Scientist: The target is a bacterial ArsR family transcriptional regulator: MNQVTALDSKLDALADPTRRAIVELLVQQPHRASDLADATGVTRSRMSKHLRILLDAGIARDERPAHDARSRVFHLQPDAMNDMRRWLEQLQQQWDAQLQSFKEHVERQAE

The starting antibody Fv, numbered sequentially along each chain, is: VH: EVQLLESGGGLVQPGGSLRLSCAASGFTFSDYTMAWVRQAPGKGLEWVSLLAVYKDLTYYADSVKGRFTISRDNSKNTLFLQMNRLRVEDTAVYFCVRQRKPSGKYFDLWGRGTLVTVSS VL: DIQMTQSPSTLSASVGDRVTMTCRASQTIEDYLAWYQQKPGKAPKLLIYQASNLQSGIPSRFSGSGSGTEFTLTISSLQPDDVATYYCQQYYGEYTFGLGTKVEIK

Computed backbone of the complex, before any changes:
């Protein structure tokens, strides 16, 4: 998959305020789906759908203890936000450069 | 005493607005998910809206989405339901409810209800 | 939405009778089911949560059972104080309630 498609999936996944809340909770510690549902107020069926979207976007991963397959624990993927962070930083740098170039143009005109 | 007390109900014309309040006492209000459930006269119960503990995330039944807004003021231990563009089918007793914790999406504390009548 | 069907709609029994009422879900809700009692002019009161767990302060004559799509509420020995309408509620998906079973004493 190209870089634009991967970024699009993450942006789509995080457009939902409930999924952003889930990610923020997972930043604090790993959680089971039931813990996330209790905190965010969503139903079990809606939480399963939200977690599927986060898994498919590569933002979250799940872990099942080998002995206890009944209990899935969800974690943030390491580096899940890096491509979004770099994209935002690149946009900010481009914008700053455009503003600086415009400022220098205006200042030269005033001379 | 642990209790919930609703107010703000009344008679309103279709298209009108009302704001319901629910005063909570006897528990740490900010620790609980809160909701509204309604009951049309002589009918069963219908969930309306829910406000979660985490960052006050809000959820609405499809029948009220876009017209009703749930909110709370933790400093006043008060839950609100702003009801806009009211319809005749919104006529009901509205109950303020507390969701049981730690592990429930069911309601262990109910207020007495406040009647909303939407009629020309 | 998950539809909840309660039966019977009205139930008449004598004091001391064993009373049973049912709640059916249109799809599996596992054990995500609660039962409420509502007396006329009053708010509902939680009786049973998670299909079978008795809420604190509720008399032991009340019990719940079932999983998946079929659930029952039983009153082992009906008392005059039990005259009420009983509602089931699922919380597996978007919250829905049954239409209620009205219990009367004949």
């Amino acid at each position: 998959m190209n870089q634009v498609t991967a970024l699009d999936s993450k942006l789509d996944a995080l457009a939902d305020p409930t999924r952003r809340a889930i990610v923020e909770l997972l930043v604090q510690q790993p959680h089971r789906a039931s813990d996330l549902a209790d905190a965010t107020g969503v139903t079990r069926s809606r939480m399963s759908k939200h977690l599927r979207i986060l898994l498919d976007a590569g933002i979250a991963r799940d872990e099942r203890p080998a002995h206890d397959a009944r209990s899935r624990v969800f974690h943030l993927q390491p580096d899940a936000m890096n491509d979004m962070r770099r994209w935002l930083e690149q946009l900010q740098q481009q914008w700053d450069a455009q503003l600086q170039s415009f400022k220098e143009h205006v200042e030269r005109q005033a001379e | 005493e642990v209790q919930l007390l609703e107010s703000g109900g009344g008679l309103v014309q279709p298209g009108g607005s009302l704001r319901l309040s629910c005063a909570a006492s006897g528990f740490t209000f900010s620790d609980y998910t809160m909701a509204w459930v309604r009951q049309a006269p002589g009918k069963g119960l219908e969930w309306v809206s829910l406000l979660a503990v985490y960052k006050d995330l809000t959820y609405y039944a499809d029948s009220v989405k876009g017209r009703f807004t749930i909110s709370r003021d933790n400093s006043k231990n008060t839950l609100f339901l702003q009801m806009n563009r009211l319809r005749v089918e919104d006529t009901a007793v509205y109950f303020c409810v507390r969701q049981r914790k730690p592990s429930g999406k069911y309601f262990d504390l109910w207020g007495r209800g406040t009647l909303v009548t939407v009629s020309s | 939405d998950i539809q909840m069907t309660q039966s019977p709609s009205t139930l008449s029994a004598s004091v001391g009778d064993r009373v049973t009422m049912t709640c059916r879900a249109s799809q599996t809700i596992e054990d995500y089911l609660a039962w409420y009692q509502q007396k006329p002019g009053k708010a509902p009161k939680l009786l049973i949560y998670q299909a079978s767990n008795l809420q604190s302060g509720i008399p032991s004559r009340f019990s719940g059972s079932g999983s998946g799509t079929e659930f029952t509420l039983t009153i082992s020995s009906l008392q005059p104080d039990d005259v009420a309408t009983y509602y089931c509620q699922q919380y597996y998906g978007e919250y829905t309630f049954g239409l209620g079973t009205k219990v009367e004493i004949k």

Colleague: All structures and binding changes here are computed predictions, not laboratory measurements.

Scientist: With H: and L: marking the antibody's heavy and light chains, and target residues unprefixed, the first design is H:Y59F in CDR-H2. What does the tyrosine touch?

Colleague: The starting Fv has no reliable pose, so that is unknown. Predicted affinity decreases with the mutation, and the start remains our reference. Phenylalanine removes only the hydroxyl, which may matter, but this design has no dependable pose either.

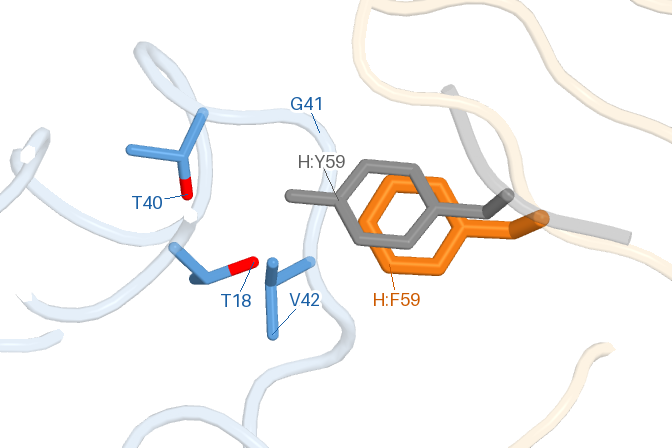
H:Y59F near T18, T40, G41 and V42, with the old side chain gray, the new one orange and target residues blue. These views use one predicted model apiece and draw its polar contacts as dashes; the description keeps to bonds found in a majority of the models.

Scientist: What about H:A52I and H:Y54F in CDR-H2, with L:Y95A in CDR-L3?

Colleague: Their original contacts are likewise unknown. Together they lower predicted affinity. The placement stays uncertain, and no single mutation can be blamed.

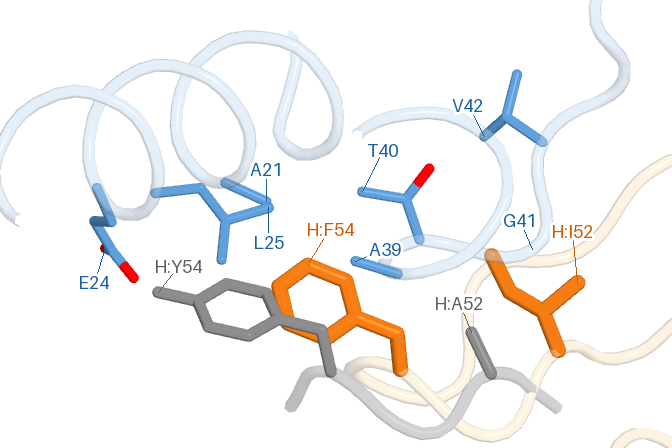
H:Y54F and H:A52I near A21, E24, L25, A39 and T40.

Scientist: And L:G93E, replacing a CDR-L3 glycine whose contacts are also unknown?

Colleague: Predicted affinity increases, making this the reference. A credible pose appears, with the glutamate lying against R46 and forming salt bridges to R46 and K49. An acid facing these basic helix residues probably helps anchor the antibody.

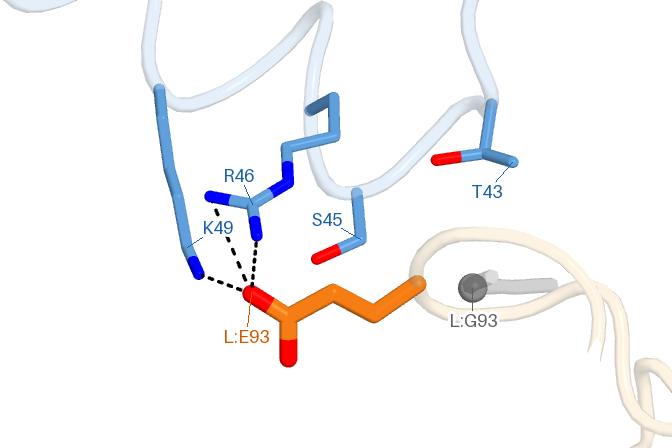
L:G93E with T43, S45, R46 and K49.

Scientist: In that pose, what does H:Y54 do, and how does H:Y54T fare?

Colleague: The tyrosine nestles against A21, E24, L25 and A39, hydrogen-bonds to E24, and pairs backbone to backbone with A39. Threonine brings a large decrease in predicted affinity and leaves no reliable pose. It has a hydroxyl, but probably lacks the reach and surface to replace the ring.

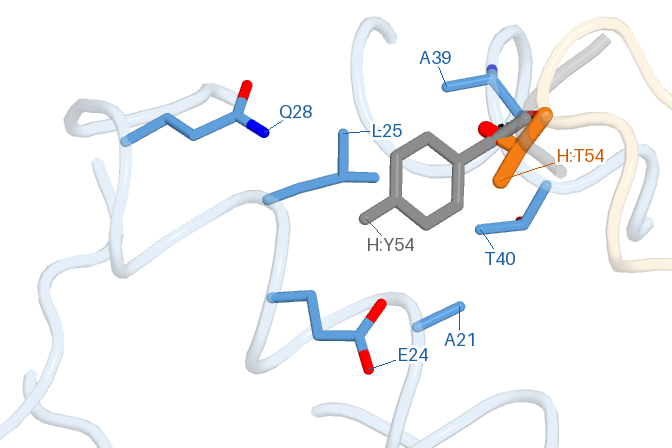
H:Y54T with A21, E24, L25 and A39.

Scientist: Suppose we use H:Y54L instead, with H:L50F and L:Y95M?

Colleague: Besides H:Y54, that alters H:L50, which rests on G41, and L:Y95, which touches T43 and hydrogen-bonds to the G41 backbone. Predicted affinity falls sharply, and the pose becomes uncertain. Losing the tyrosines' rings and hydroxyls or crowding G41 could each contribute.

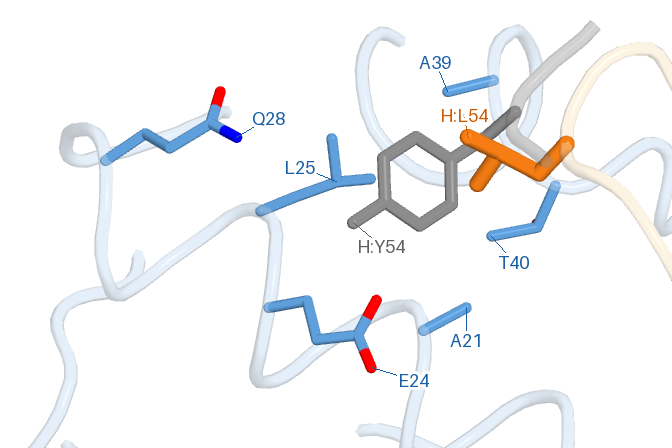
H:Y54L with A21, E24, L25 and A39.

Scientist: Back at H:Y59, what happens with H:Y59I?

Colleague: In the reference, the tyrosine lies against T40 and V42 and hydrogen-bonds to T18 and the T40 backbone. With isoleucine, predicted affinity decreases and no trustworthy pose remains. Both isoleucine and phenylalanine lack the hydroxyl, suggesting that hydrophobic bulk alone is insufficient here.

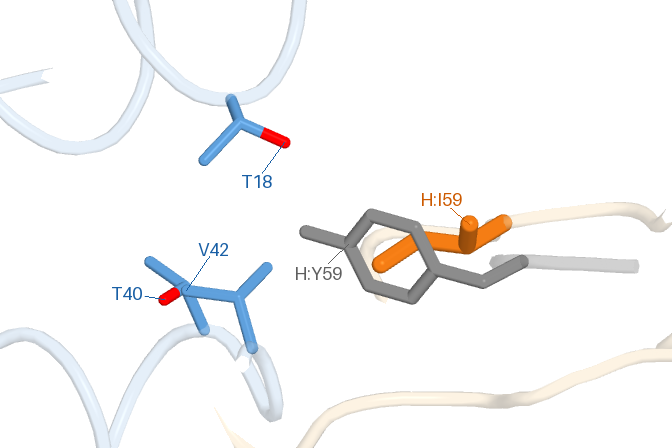
H:Y59I with T18, T40 and V42.

Scientist: H:Q99R changes CDR-H3. Is the glutamine touching anything?

Colleague: Nothing on the target consistently. Arginine increases predicted affinity and joins the reference. It contacts G41 and hydrogen-bonds to the backbones of A37, G41 and V42, although H:K105 loses contact with V42. Where a helix ends in a loop, exposed carbonyls likely suit arginine's long reach and hydrogen-bond donors.

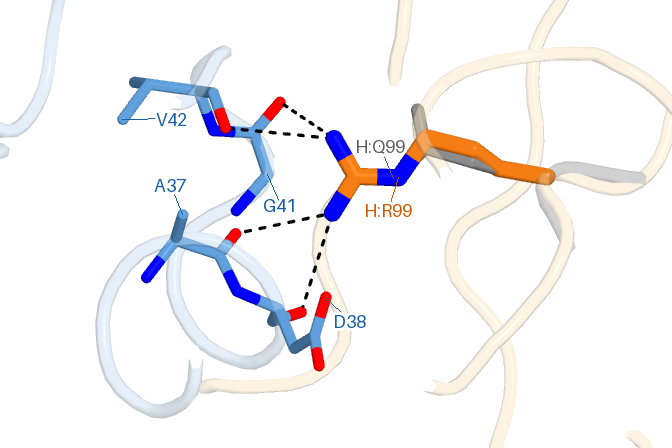
H:Q99R with A37, D38, G41 and V42.

Scientist: How about H:S103L, in the same loop?

Colleague: The serine hydrogen-bonds to D38 through its backbone. Predicted affinity goes down, so serine stays. Leucine keeps that bond and adds contact with S34, so the contacts don't explain the decrease.

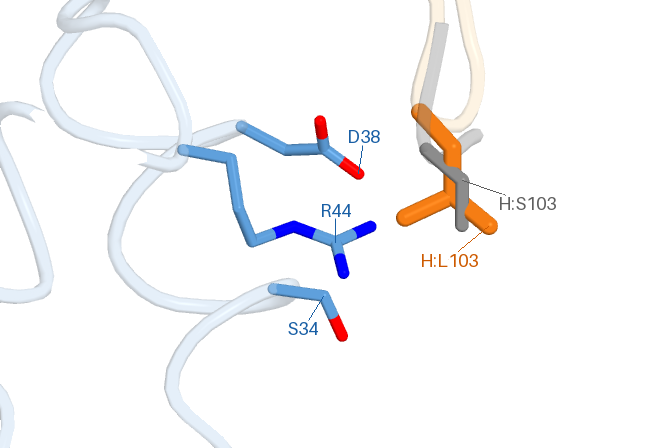
H:S103L with S34, D38 and R44.

Scientist: What does H:A52W do?

Colleague: It replaces a methyl group resting on T40. Predicted affinity decreases steeply, and the model cannot place the antibody confidently. There is probably too little room for tryptophan so close to the target.

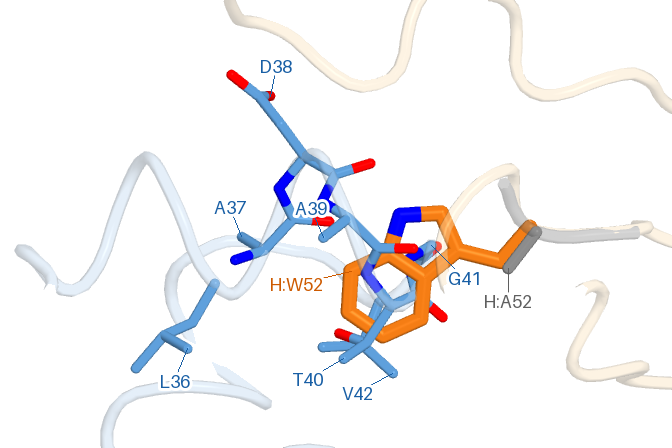
H:A52W laid onto the reference pose, near A39, T40, G41 and V42.

Scientist: And H:A52L combined with L:E93A and L:E94F?

Colleague: In this reference, H:A52 touches T40, L:E93 forms a salt bridge with K49, and L:E94 forms one with R46. The result is a large drop in predicted affinity, with no settled pose. Removing the acids plausibly costs charge pairing, while leucine may crowd T40; their effects cannot be separated.

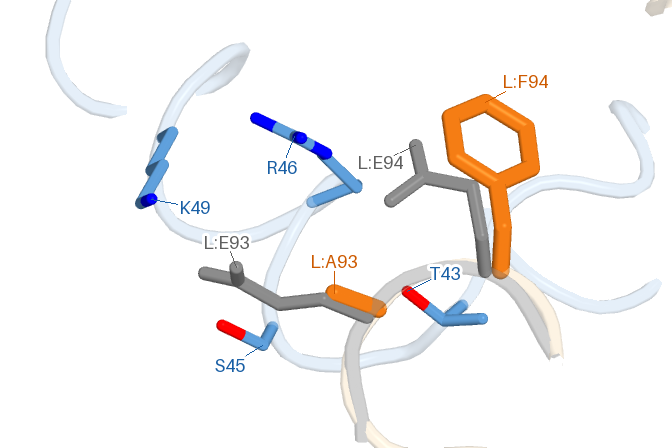
L:E93A and L:E94F laid onto the reference pose, with T43, S45, R46 and K49.

Scientist: What if L:E94D simply shortens the acid that pairs with R46?

Colleague: Predicted affinity increases, and we carry it forward. Aspartate keeps the salt bridge, packs against R46 and hydrogen-bonds to T43 through its backbone, while L:Y92 loses its own backbone bond to T43. The shorter side chain may let the loop sit more snugly.

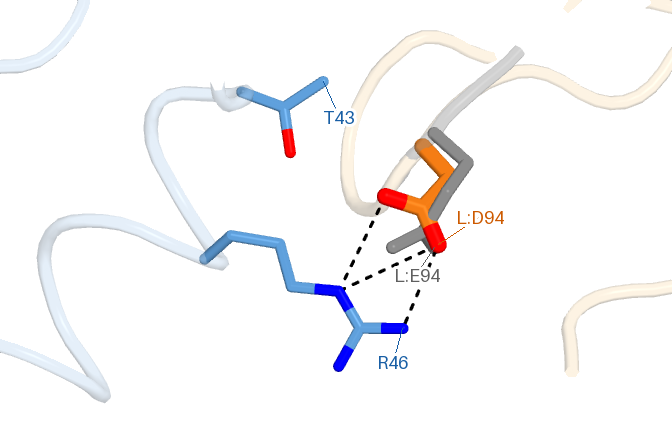
L:E94D with T43 and R46.

Scientist: Next comes H:Y54N with H:R99G and L:E93F. What is being replaced?

Colleague: The ring against A21, E24, L25 and A39, the arginine bonded to the A37, G41 and V42 backbones, and the acid paired with R46 and K49. Predicted affinity is far lower, and the pose is no longer dependable. Each mutation removes a likely anchor, though their individual costs are unresolved.

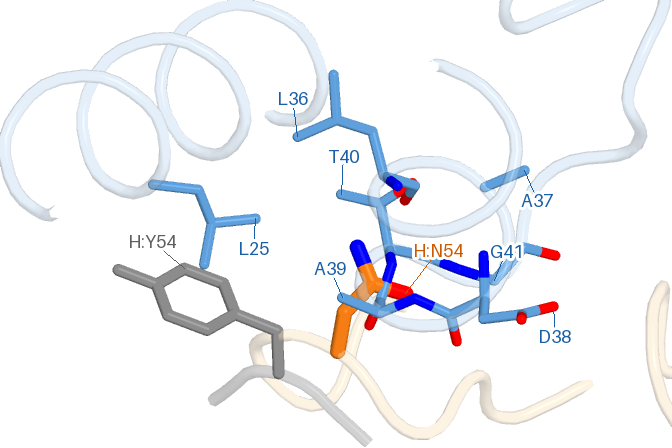
H:Y54N laid onto the reference pose, near L25, A39 and T40.

Scientist: What about H:T33N, H:V53P and H:P102G, one in each heavy-chain CDR?

Colleague: All the old residues graze D38, with H:T33 also brushing G41 and H:V53 brushing A39. This design increases predicted affinity and becomes the reference. H:N33 hydrogen-bonds to the D38 backbone, H:P53 rests on A39, and the H:G102 backbone bonds to S34 and D38. Elsewhere, H:K105 gains a hydrogen bond to S34 and a salt bridge to D38, and L:Y32 meets R44. Glycine may free CDR-H3 to settle against the helix, but the credit belongs to the set.

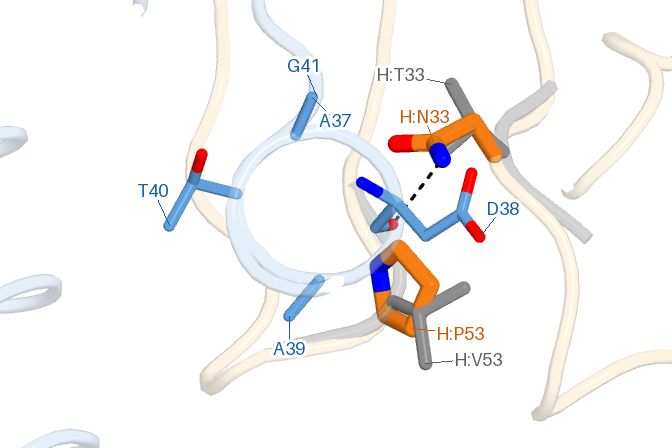
H:T33N and H:V53P with D38, A39 and G41.

Scientist: How does the combination of H:K55G, L:N53S and L:D94E compare?

Colleague: H:K55 forms a salt bridge with E24, L:N53 in CDR-L2 has no consistent target contact, and L:D94 engages T43 and R46. Predicted affinity decreases greatly. Neither H:G55 nor L:S53 holds a contact. L:E94 still pairs with R46 but lacks the backbone bond to T43, while H:K105 loses S34 and L:E93 stops packing against R46. The missing lysine charge and the longer acid are plausible causes.

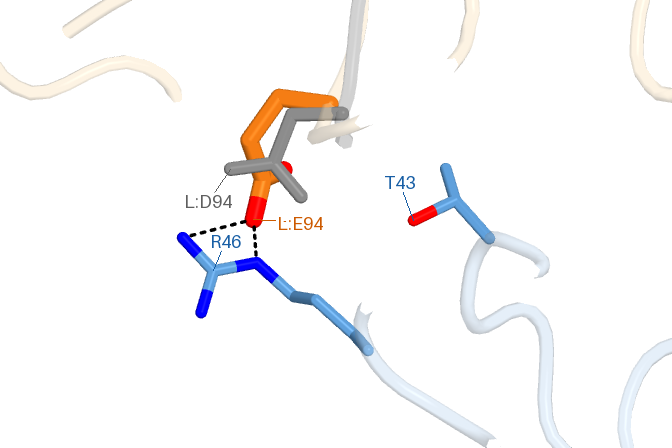
L:D94E with T43 and R46.

Scientist: And L:N53S alone, replacing that uninvolved asparagine?

Colleague: Predicted affinity is essentially unchanged, so the reference stands. Serine doesn't engage the target either, which points to H:K55G, L:D94E or both for the previous decrease.

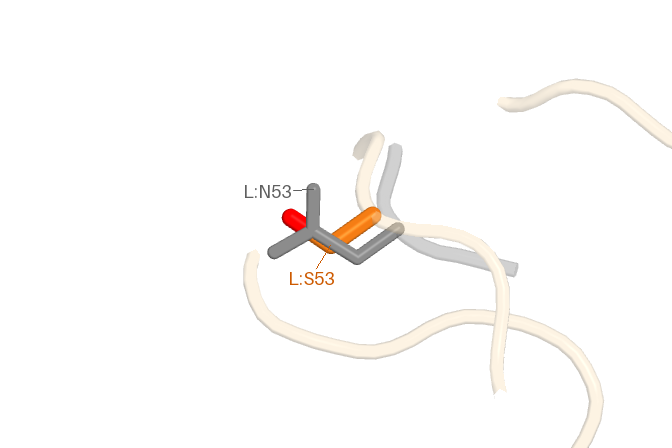
L:N53S, with no target residue close enough to draw.

Scientist: What about H:D56G in CDR-H2?

Colleague: The aspartate has no lasting target contact. Predicted affinity stays about level, and the mutation isn't kept. Glycine makes no steady contact either, suggesting that this side chain contributes little.

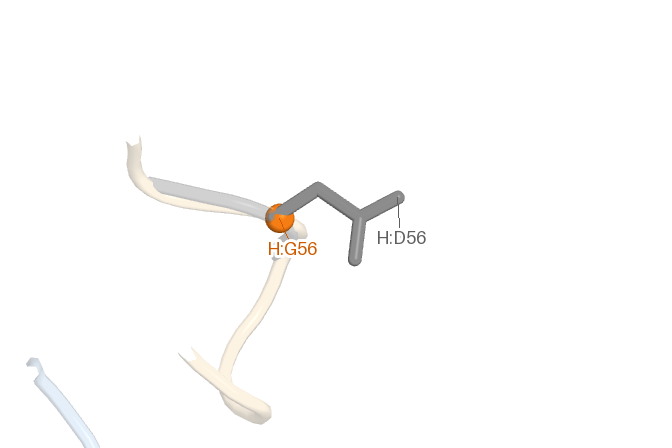
H:D56G, with no target residue close enough to draw.

Scientist: Which design is best overall?

Colleague: The one carrying H:T33N, H:V53P, H:Q99R, H:P102G, L:G93E and L:E94D. Its predicted affinity is far above the start's, although confidence in the interface is only moderate.

Its sequence is: VH: EVQLLESGGGLVQPGGSLRLSCAASGFTFSDYNMAWVRQAPGKGLEWVSLLAPYKDLTYYADSVKGRFTISRDNSKNTLFLQMNRLRVEDTAVYFCVRRRKGSGKYFDLWGRGTLVTVSS VL: DIQMTQSPSTLSASVGDRVTMTCRASQTIEDYLAWYQQKPGKAPKLLIYQASNLQSGIPSRFSGSGSGTEFTLTISSLQPDDVATYYCQQYYEDYTFGLGTKVEIK

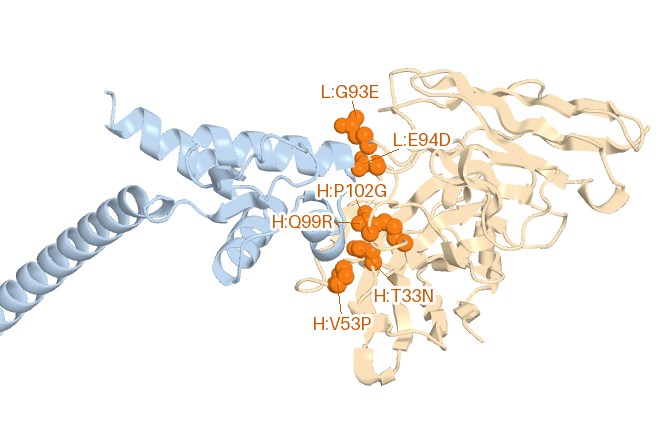
The final complex, with the target pale blue, the antibody pale orange and side chains that differ from the start as orange spheres.

Scientist: So what does this target want from a binder?

Colleague: The predictions favor acids at L:93 and L:94 facing R46 and K49, with aspartate preferred at L:94. They favor arginine at H:99 to reach the backbone around A37, G41 and V42, tyrosine at H:54 against A21, E24, L25 and A39, and tyrosine at H:59 to bond with T18 and T40. A small H:A52 suits the close approach to T40.

H:N33, H:P53 and H:G102 are favored as a group along S34, D38 and A39. The modelled interface also pairs H:K55 with E24 and H:K105 with D38, and sets H:L50 on G41 and L:Y95 on T43, though none of these is tested alone.

The predictions argue against bulk at H:52, leucine at H:103, replacing the H:54 and H:59 tyrosines, and stripping the charges that meet the target. Mutations at L:53 and H:56, which make no steady contact, show little effect.